The target is bacterial holo-[acyl-carrier-protein] synthase.

Target sequence: MRIGCDIVQVSKFEEKIHCKEYLLVRIFTEHELASSYSSASLAGRFALKEAVMKALGISAGNWLTIEVVNKPNGKPYCKFLSQEIQHSILGQDVSISHDGDYAMAVSTFILKESYDSQ

Starting minibinder sequence: GKIERMYLAPQPGGRYIVLVKMKEEGGYTILVLVLNGDSVAVRFIKSKKAKPKITDKNIKEILDFIRSKGVKLSKKLIKKIRKEVLEEAKKN

Folding the sequences together gives this model.
Amino acid sequence: MRIGCDIVQVSKFEEKIHCKEYLLVRIFTEHELASSYSSASLAGRFALKEAVMKALGISAGNWLTIEVVNKPNGKPYCKFLSQEIQHSILGQDVSISHDGDYAMAVSTFILKESYDSQ
Amino acid sequence: GKIERMYLAPQPGGRYIVLVKMKEEGGYTILVLVLNGDSVAVRFIKSKKAKPKITDKNIKEILDFIRSKGVKLSKKLIKKIRKEVLEEAKKN
Repeated sequence: MRIGCDIVQVSKFEEKIHCKEYLLVRIFTEHELASSYSSASLAGRFALKEAVMKALGISAGNWLTIEVVNKPNGKPYCKFLSQEIQHSILGQDVSISHDGDYAMAVSTFILKESYDSQ
Repeated sequence: GKIERMYLAPQPGGRYIVLVKMKEEGGYTILVLVLNGDSVAVRFIKSKKAKPKITDKNIKEILDFIRSKGVKLSKKLIKKIRKEVLEEAKKN
């Protein structure tokens, strides 16, 4: 079982995007940007991508290999560009929480033995 | 509001993301257009208190920018961009 977490200060994320708005297309897919997310919600999704990268050992800066989508009940889950990673996942559970000026994300994954043991 | 800068990012499949940074009363607004053929999705990313006001001048500036980047804009897509931008502005 793999686990990763991350915490993001929402105001610092918002300032970064304000100064360098092109980062939006470096971090988020077009489907994510087409969804109605506030800047605070985007900060939470950024935190989730960071948490997933830690859990799965995905190299820093590869945010676009992860797409955060919402289930009908509003619960997030992650889709992966890499078919190898996508097919190696037997289970995932992720969560985003906000409190004050902070967003926190946690991710857990159960991987196929052949992927995880190598 | 006043457009401070614009950015166009090509996407796989001939799609485009357009970012429009605007100065508004109460803060900033980033208008996001996701272009896919004759379809467009429009979103605002804004300061909590910002109230977007999109003028006809702003729309013309956005369309001219997109054309300047070599992106073809059909009459159908132009009408849809205007409609969606104005509708999304009313929601905020």

All structures and binding effects here are model predictions, not experimental findings.

The first design changes the binder's Arg5 to His, Ile17 to Val, Tyr28 to Val and Val34 to Ala, and the predicted effect is unfavorable for binding. In the starting binder, Arg5 forms a salt bridge with target Glu21, Ile17 lies against target Val25, Glu30 and Leu33, Tyr28 meets target His18, and Val34 meets target Ala34. Every replacement is shorter, so lost reach is a plausible cause, but the variant has no reliable pose to check.

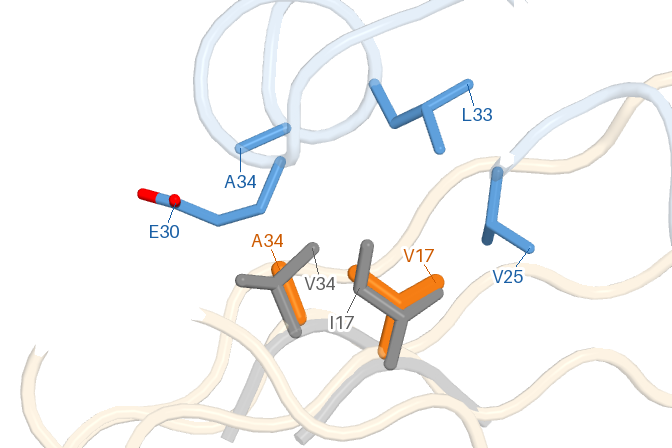
Ile17 to Val and Val34 to Ala near target Val25, Glu30, Leu33 and Ala34, with old side chains gray, new ones orange and target residues blue. Only one of the repeated predictions is pictured each time, with dashes for its possible hydrogen bonds; the text goes by what most predictions agree on, which may be fewer bonds.

Lys21 to Leu with Val32 to Arg is worth a look, because it is predicted to impair binding severely. Binder Lys21 donates a hydrogen bond to the backbone of target His18, which a leucine side chain cannot do, and arginine puts a large charged group near target Leu33. Either could matter, and the placement of the variant is uncertain.

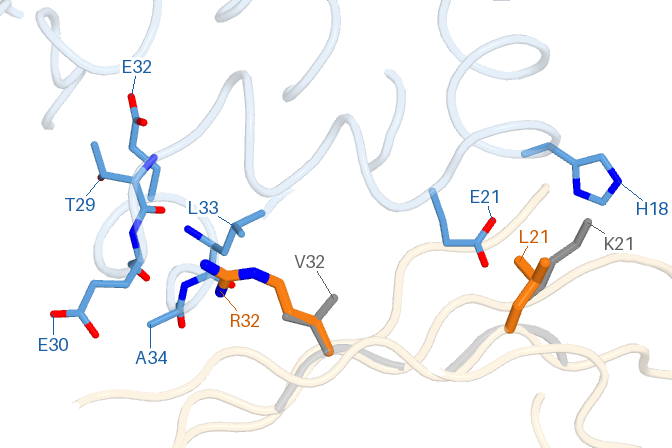
Lys21 to Leu and Val32 to Arg, overlaid on the earlier pose, near target His18, Glu21 and Leu33.

When Tyr7 to Met and Lys21 to His are modeled together, the complex is greatly destabilized. The binder gives up an aromatic ring against target Tyr22 and, again, the long lysine that reaches target His18. Without a dependable pose, the two losses cannot be separated.

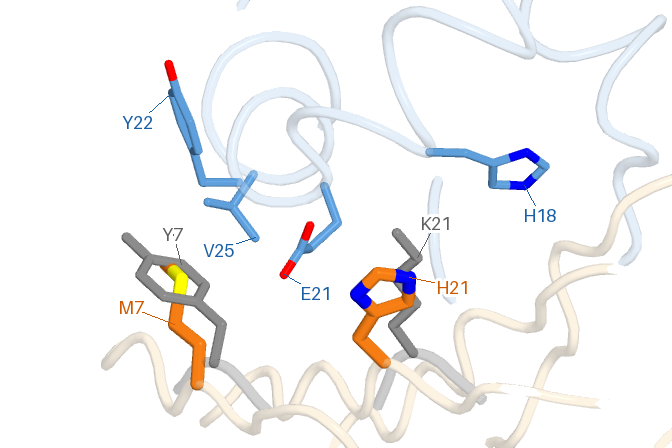
Tyr7 to Met and Lys21 to His near target His18, Glu21 and Tyr22.

If the binder is given Thr29 to Ser, it is predicted to bind worse. This third-strand residue has no steady contact with the target, and the variant cannot be placed with confidence. Threonine generally suits a strand better than serine, but the contacts offer no explanation.

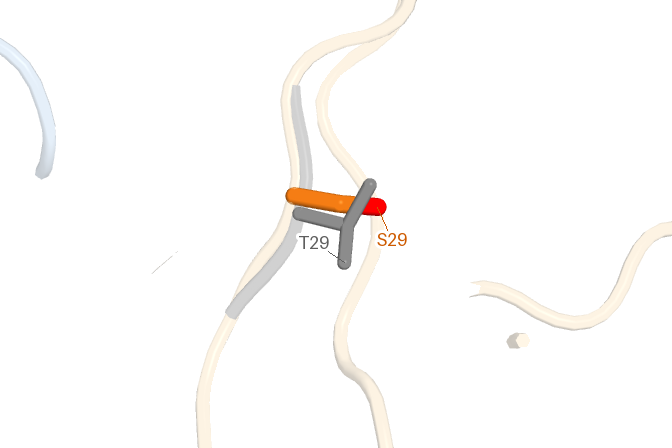
Thr29 to Ser, with no target residue close enough to draw.

The Tyr28 to Glu variant, set against the starting binder, is predicted to be a weaker binder. The tyrosine rests on target His18, whereas the glutamate only grazes it. Binder Lys21 also stops packing there, although Ile30 begins to. In this setting, His18 seems less well covered.

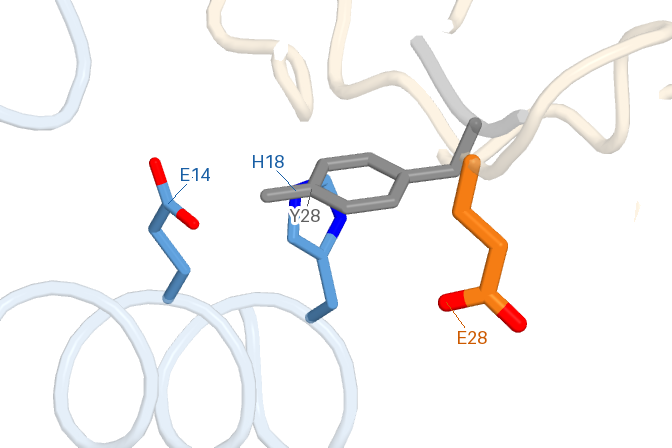
Tyr28 to Glu near target Glu14 and His18.

Next come Leu19 to Val, Val32 to Ile, Ile45 to Leu and Ile78 to Val, with a computed effect that is unfavorable. Binder Leu19 and Ile45 both pack against target Leu24, while Val32 skims target Leu33 and Ile78 sits in a helix with no steady target contact. All the swaps stay hydrophobic, so shape may be the issue, though no trustworthy pose emerges. The starting binder is still the working design.

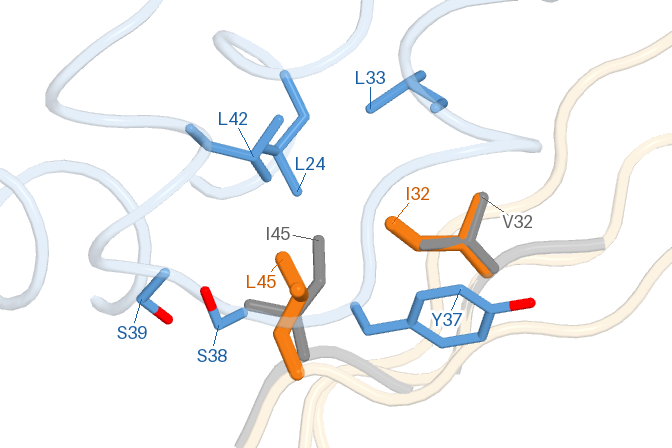
Ile45 to Leu and Val32 to Ile near target Leu24, Leu33, Ser39 and Leu42.

Arg43 to Asn deserves a look, because it improves predicted binding. On the binder's fourth strand, arginine lies along target Ala34, Ser35 and Ser36 and hydrogen bonds to the backbone there. Asparagine instead bonds to the backbone of target Leu33, where a helix gives way to a loop. A short amide may fit these backbone groups with less flexibility to lose. This becomes the working design.

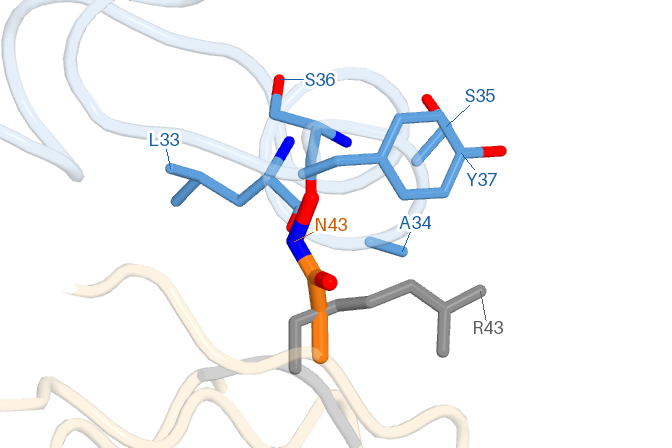
Arg43 to Asn beside target Leu33 through Tyr37.

When Gln11 to Lys and Ile62 to Val are modeled, the complex is stabilized. On the first strand, glutamine just brushes target Glu30, and lysine brushes it along with target Val25 and Leu64. A positive charge near that glutamate could help, but the helical position 62, which has no steady target contact, changes too. Binder Ala41 also settles against target Ala34. Both changes are kept.

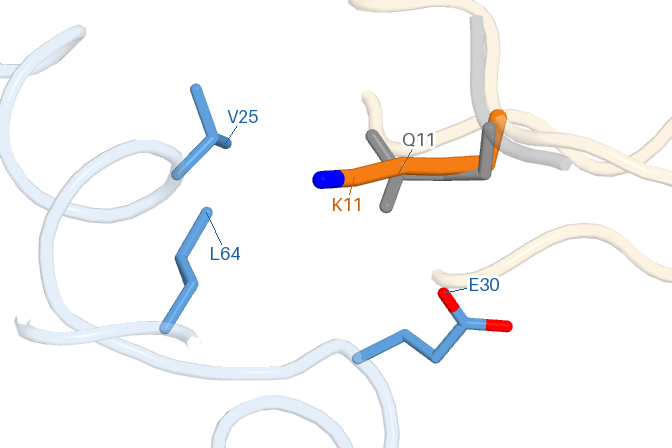
Gln11 to Lys near target Val25, Glu30 and Leu64.

Given Ala41 to Tyr, the binder is expected to bind worse. The large ring meets only target Ala34, as the methyl group already does. Binder Ile30 gains contact with target Glu21, but Ile45 leaves target Ser39, suggesting that the bulk shifts the sheet. Alanine stays.

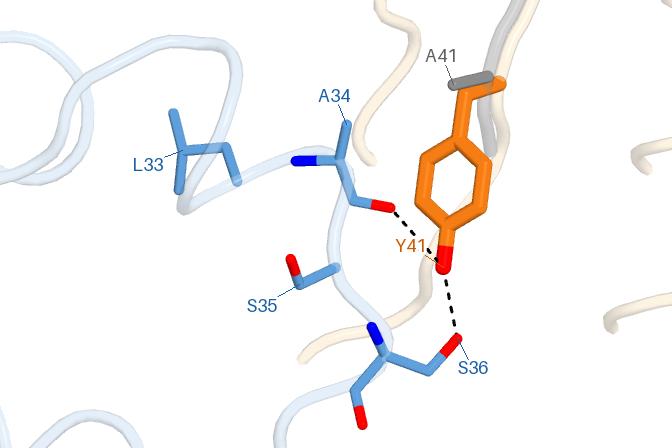
Ala41 to Tyr near target Leu33, Ala34, Ser35 and Ser36.

The variant with Ile17 to Thr, Tyr28 to Glu, Thr29 to Ser and Asn58 to Gln is predicted to be a stronger binder than the working design. Thr17 keeps contact with target Val25 but lets go of Glu30 and Leu33. Glu28 now hydrogen bonds to target His18, Ser29 lightly touches that histidine, and Gln58 has no steady contact. Binder Lys46 and Ser47 gain backbone hydrogen bonds to target Ser39, while Ala41 leaves target Ala34.

Glu28 and Ser29 each weaken predicted binding when tried alone in the starting binder, so their value appears to depend on their surroundings. No single change can take the credit, and all four are carried forward.

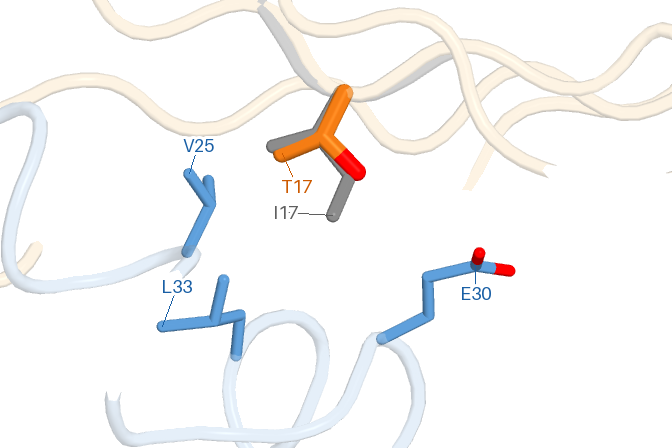
Ile17 to Thr near target Val25, Glu30 and Leu33.

The next design returns Lys11 to Gln and Asn43 to Arg, and the predicted effect is strongly unfavorable. In the working design, Lys11 now packs against target Glu30, and Asn43 bonds to the backbone of target Leu33, Ser35 and Tyr37. Glutamine makes only glancing contact, arginine bonds to target Ala34 instead, and the binder's Lys46 and Ser47 lose their bonds to target Ser39. This fits the earlier preference for asparagine, though both reversals may contribute.

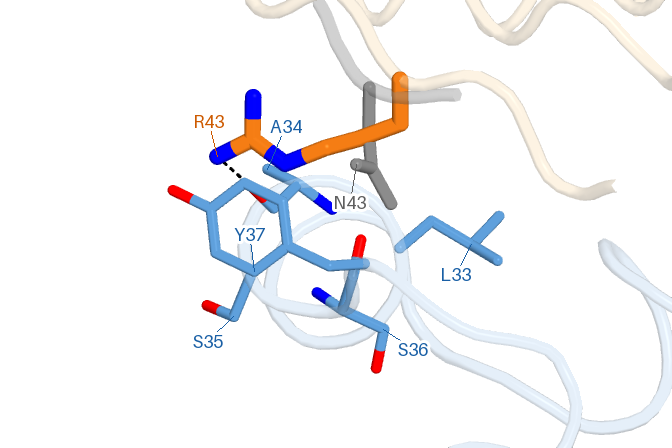
Asn43 to Arg beside target Leu33 through Tyr37.

Arg5 to Lys, Lys21 to Ser, Glu28 to Thr and Val32 to Met merit a look, because together they sharply impair modeled binding. The salt bridge from position 5 to target Glu21 disappears, as does the hydrogen bond from position 28 to target His18. Ser21 still bonds to the His18 backbone, and Met32 still meets target Leu33. Binder Ala9, Thr17 and Leu19 all lose target Val25, and new contacts elsewhere apparently do not compensate.

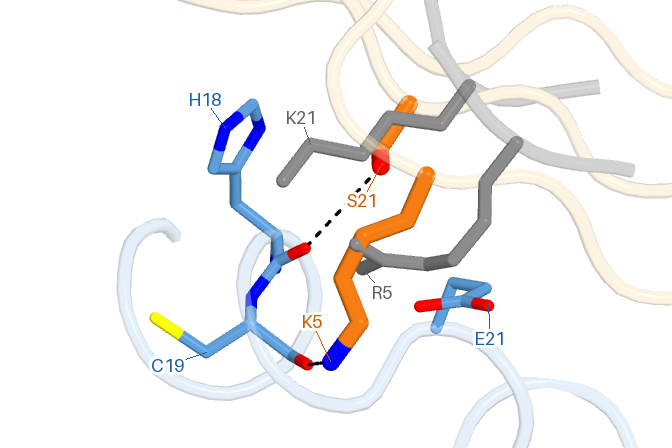
Arg5 to Lys and Lys21 to Ser near target His18, Cys19 and Glu21.

When Lys49 to Asn is modeled, the complex is destabilized. Neither side chain touches the target steadily, but binder Ser47, in the same loop, loses its hydrogen bond to target Ser39. The lysine may help indirectly by favoring a useful loop shape.

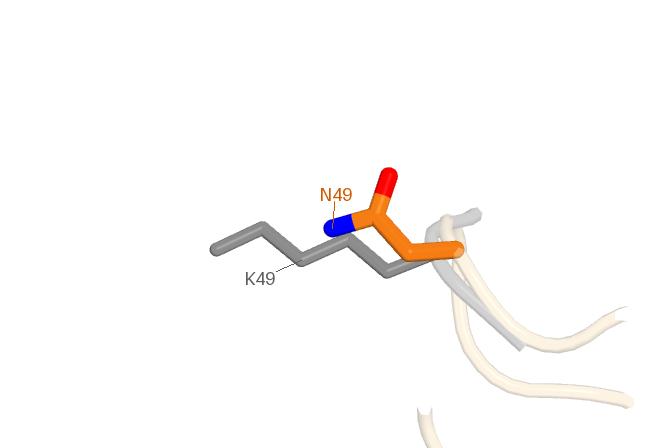
Lys49 to Asn, with no target residue close enough to draw.

If the binder is given Lys60 to Glu, it is predicted to bind much as before. This position on the first helix has no steady target contact in either form, which may be why a charge reversal is tolerated. The working design keeps lysine.

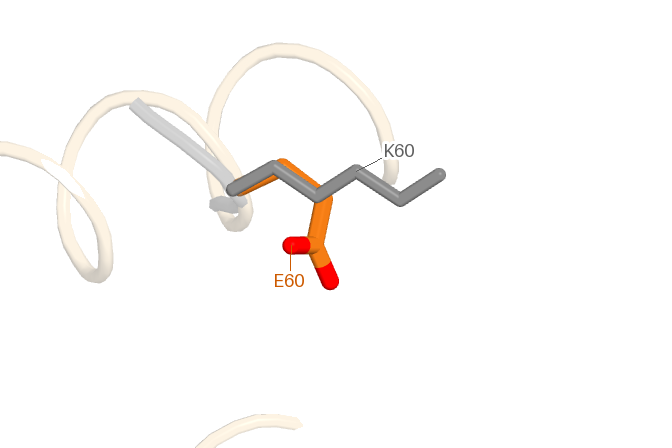
Lys60 to Glu, with no target residue close enough to draw.

The variant pairing Lys49 to Asn with Val85 to Ala is computed to be a weaker binder than the working design. Neither position contacts the target steadily, yet binder Lys46 and Ser47 both release target Ser39, and Asn43 loses its bond to target Leu33. Packing gained at target Glu21 and Ala34 seems insufficient to offset this.

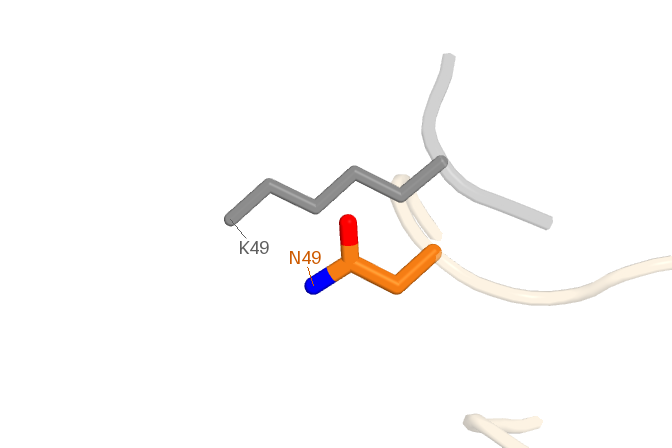
Lys49 to Asn, shown with no target residue in range.

For Leu19 to Met, the computed effect is strongly unfavorable. In the second strand, leucine rests on target Glu21, Leu24 and Val25, and methionine trades Glu21 for Leu33. Binder Ile30 and Ile45 both come away from target Leu24, and Ser47 loses its bond to target Ser39. The longer, unbranched chain probably disturbs how its neighbors fit around this hydrophobic patch.

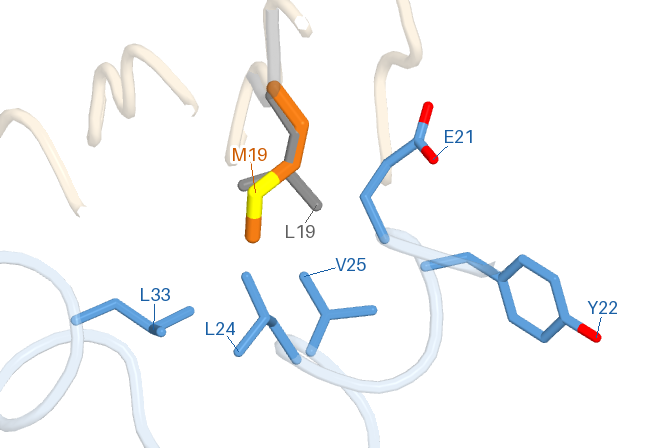
Leu19 to Met near target Glu21, Leu24, Val25 and Leu33.

Lys49 to Asn with Asp56 to Lys is worth examining, because it greatly impairs predicted binding. Binder Ser47 loses its bond to target Ser39, as in every design with Asn49. Position 56, on the first helix, has no steady target contact, so the contacts do not explain the larger drop.

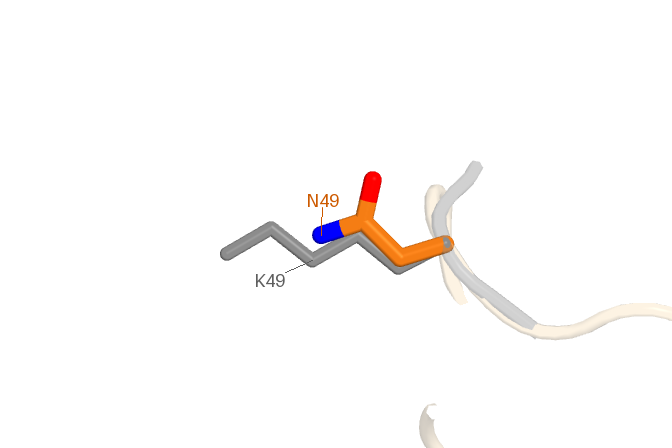
Lys49 to Asn, with no neighboring target residue drawn.

When Ile45 to Tyr is modeled, the complex is severely destabilized. Isoleucine, on the fourth strand, nestles among target Leu24, Ser39 and Leu42. A rigid ring with a polar tip may be too large for that space, although the variant's pose is too uncertain to confirm it.

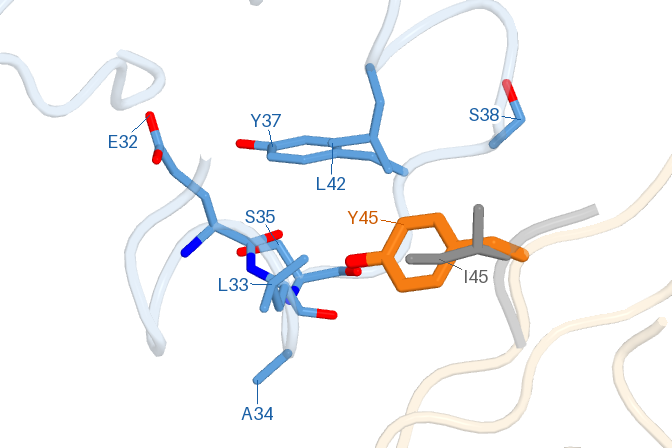
Ile45 to Tyr, overlaid on the earlier pose, near target Leu33, Tyr37, Ser38 and Leu42.

Given Arg5 to Lys alone, the binder is expected to bind about the same. Lysine loses arginine's hydrogen bonds to the backbone of target His18 and Cys19 but keeps the salt bridge with target Glu21. The charge therefore seems to matter more than those bonds, and this change by itself cannot explain the large loss in the earlier design that included it. Arginine stays.

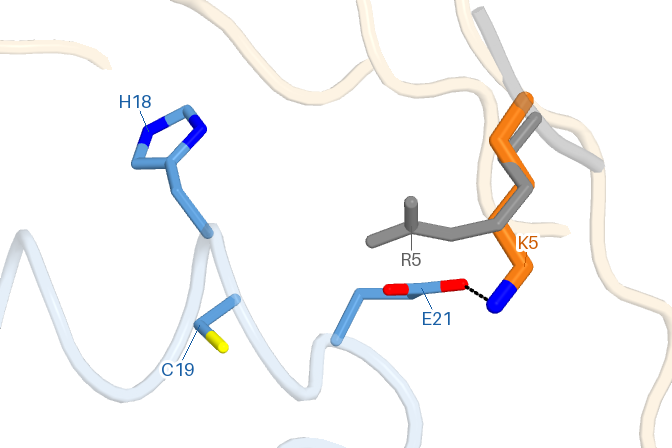
Arg5 to Lys near target His18, Cys19 and Glu21.

The best design overall carries Gln11 to Lys, Ile17 to Thr, Tyr28 to Glu, Thr29 to Ser, Arg43 to Asn, Asn58 to Gln and Ile62 to Val. It is predicted to bind far better than the starting binder, with a confidently modeled interface.

Final sequence: GKIERMYLAPKPGGRYTVLVKMKEEGGESILVLVLNGDSVAVNFIKSKKAKPKITDKQIKEVLDFIRSKGVKLSKKLIKKIRKEVLEEAKKN

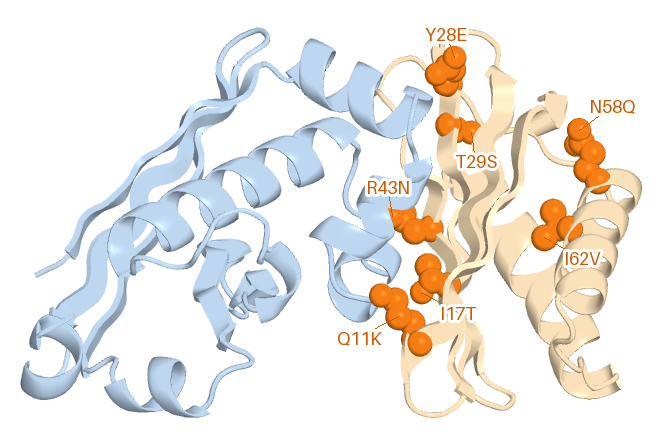
The final complex, with the target pale blue, the binder pale orange and side chains that differ from the start as orange spheres.

The predictions favor a binder sheet that covers target Leu24, Val25 and Leu42 with closely fitted aliphatic side chains, especially Leu19 and Ile45, supported by Ile30. Around this patch, they favor a positive charge at binder position 5 for target Glu21, and the best design sets Lys11 and Arg15 against target Glu30. It also places Tyr7 on target Tyr22 and hydrogen bonds Lys21 and Glu28 to target His18, although the glutamate is favored only in combination with other changes.

At the target's helix end and loop, the models prefer a short amide, Asn43, and backbone hydrogen bonds from binder Lys46 and Ser47 to target Ser39, with Lys49 retained nearby. They disfavor tyrosine at binder positions 41 and 45, methionine at 19, arginine at 43 and asparagine at 49.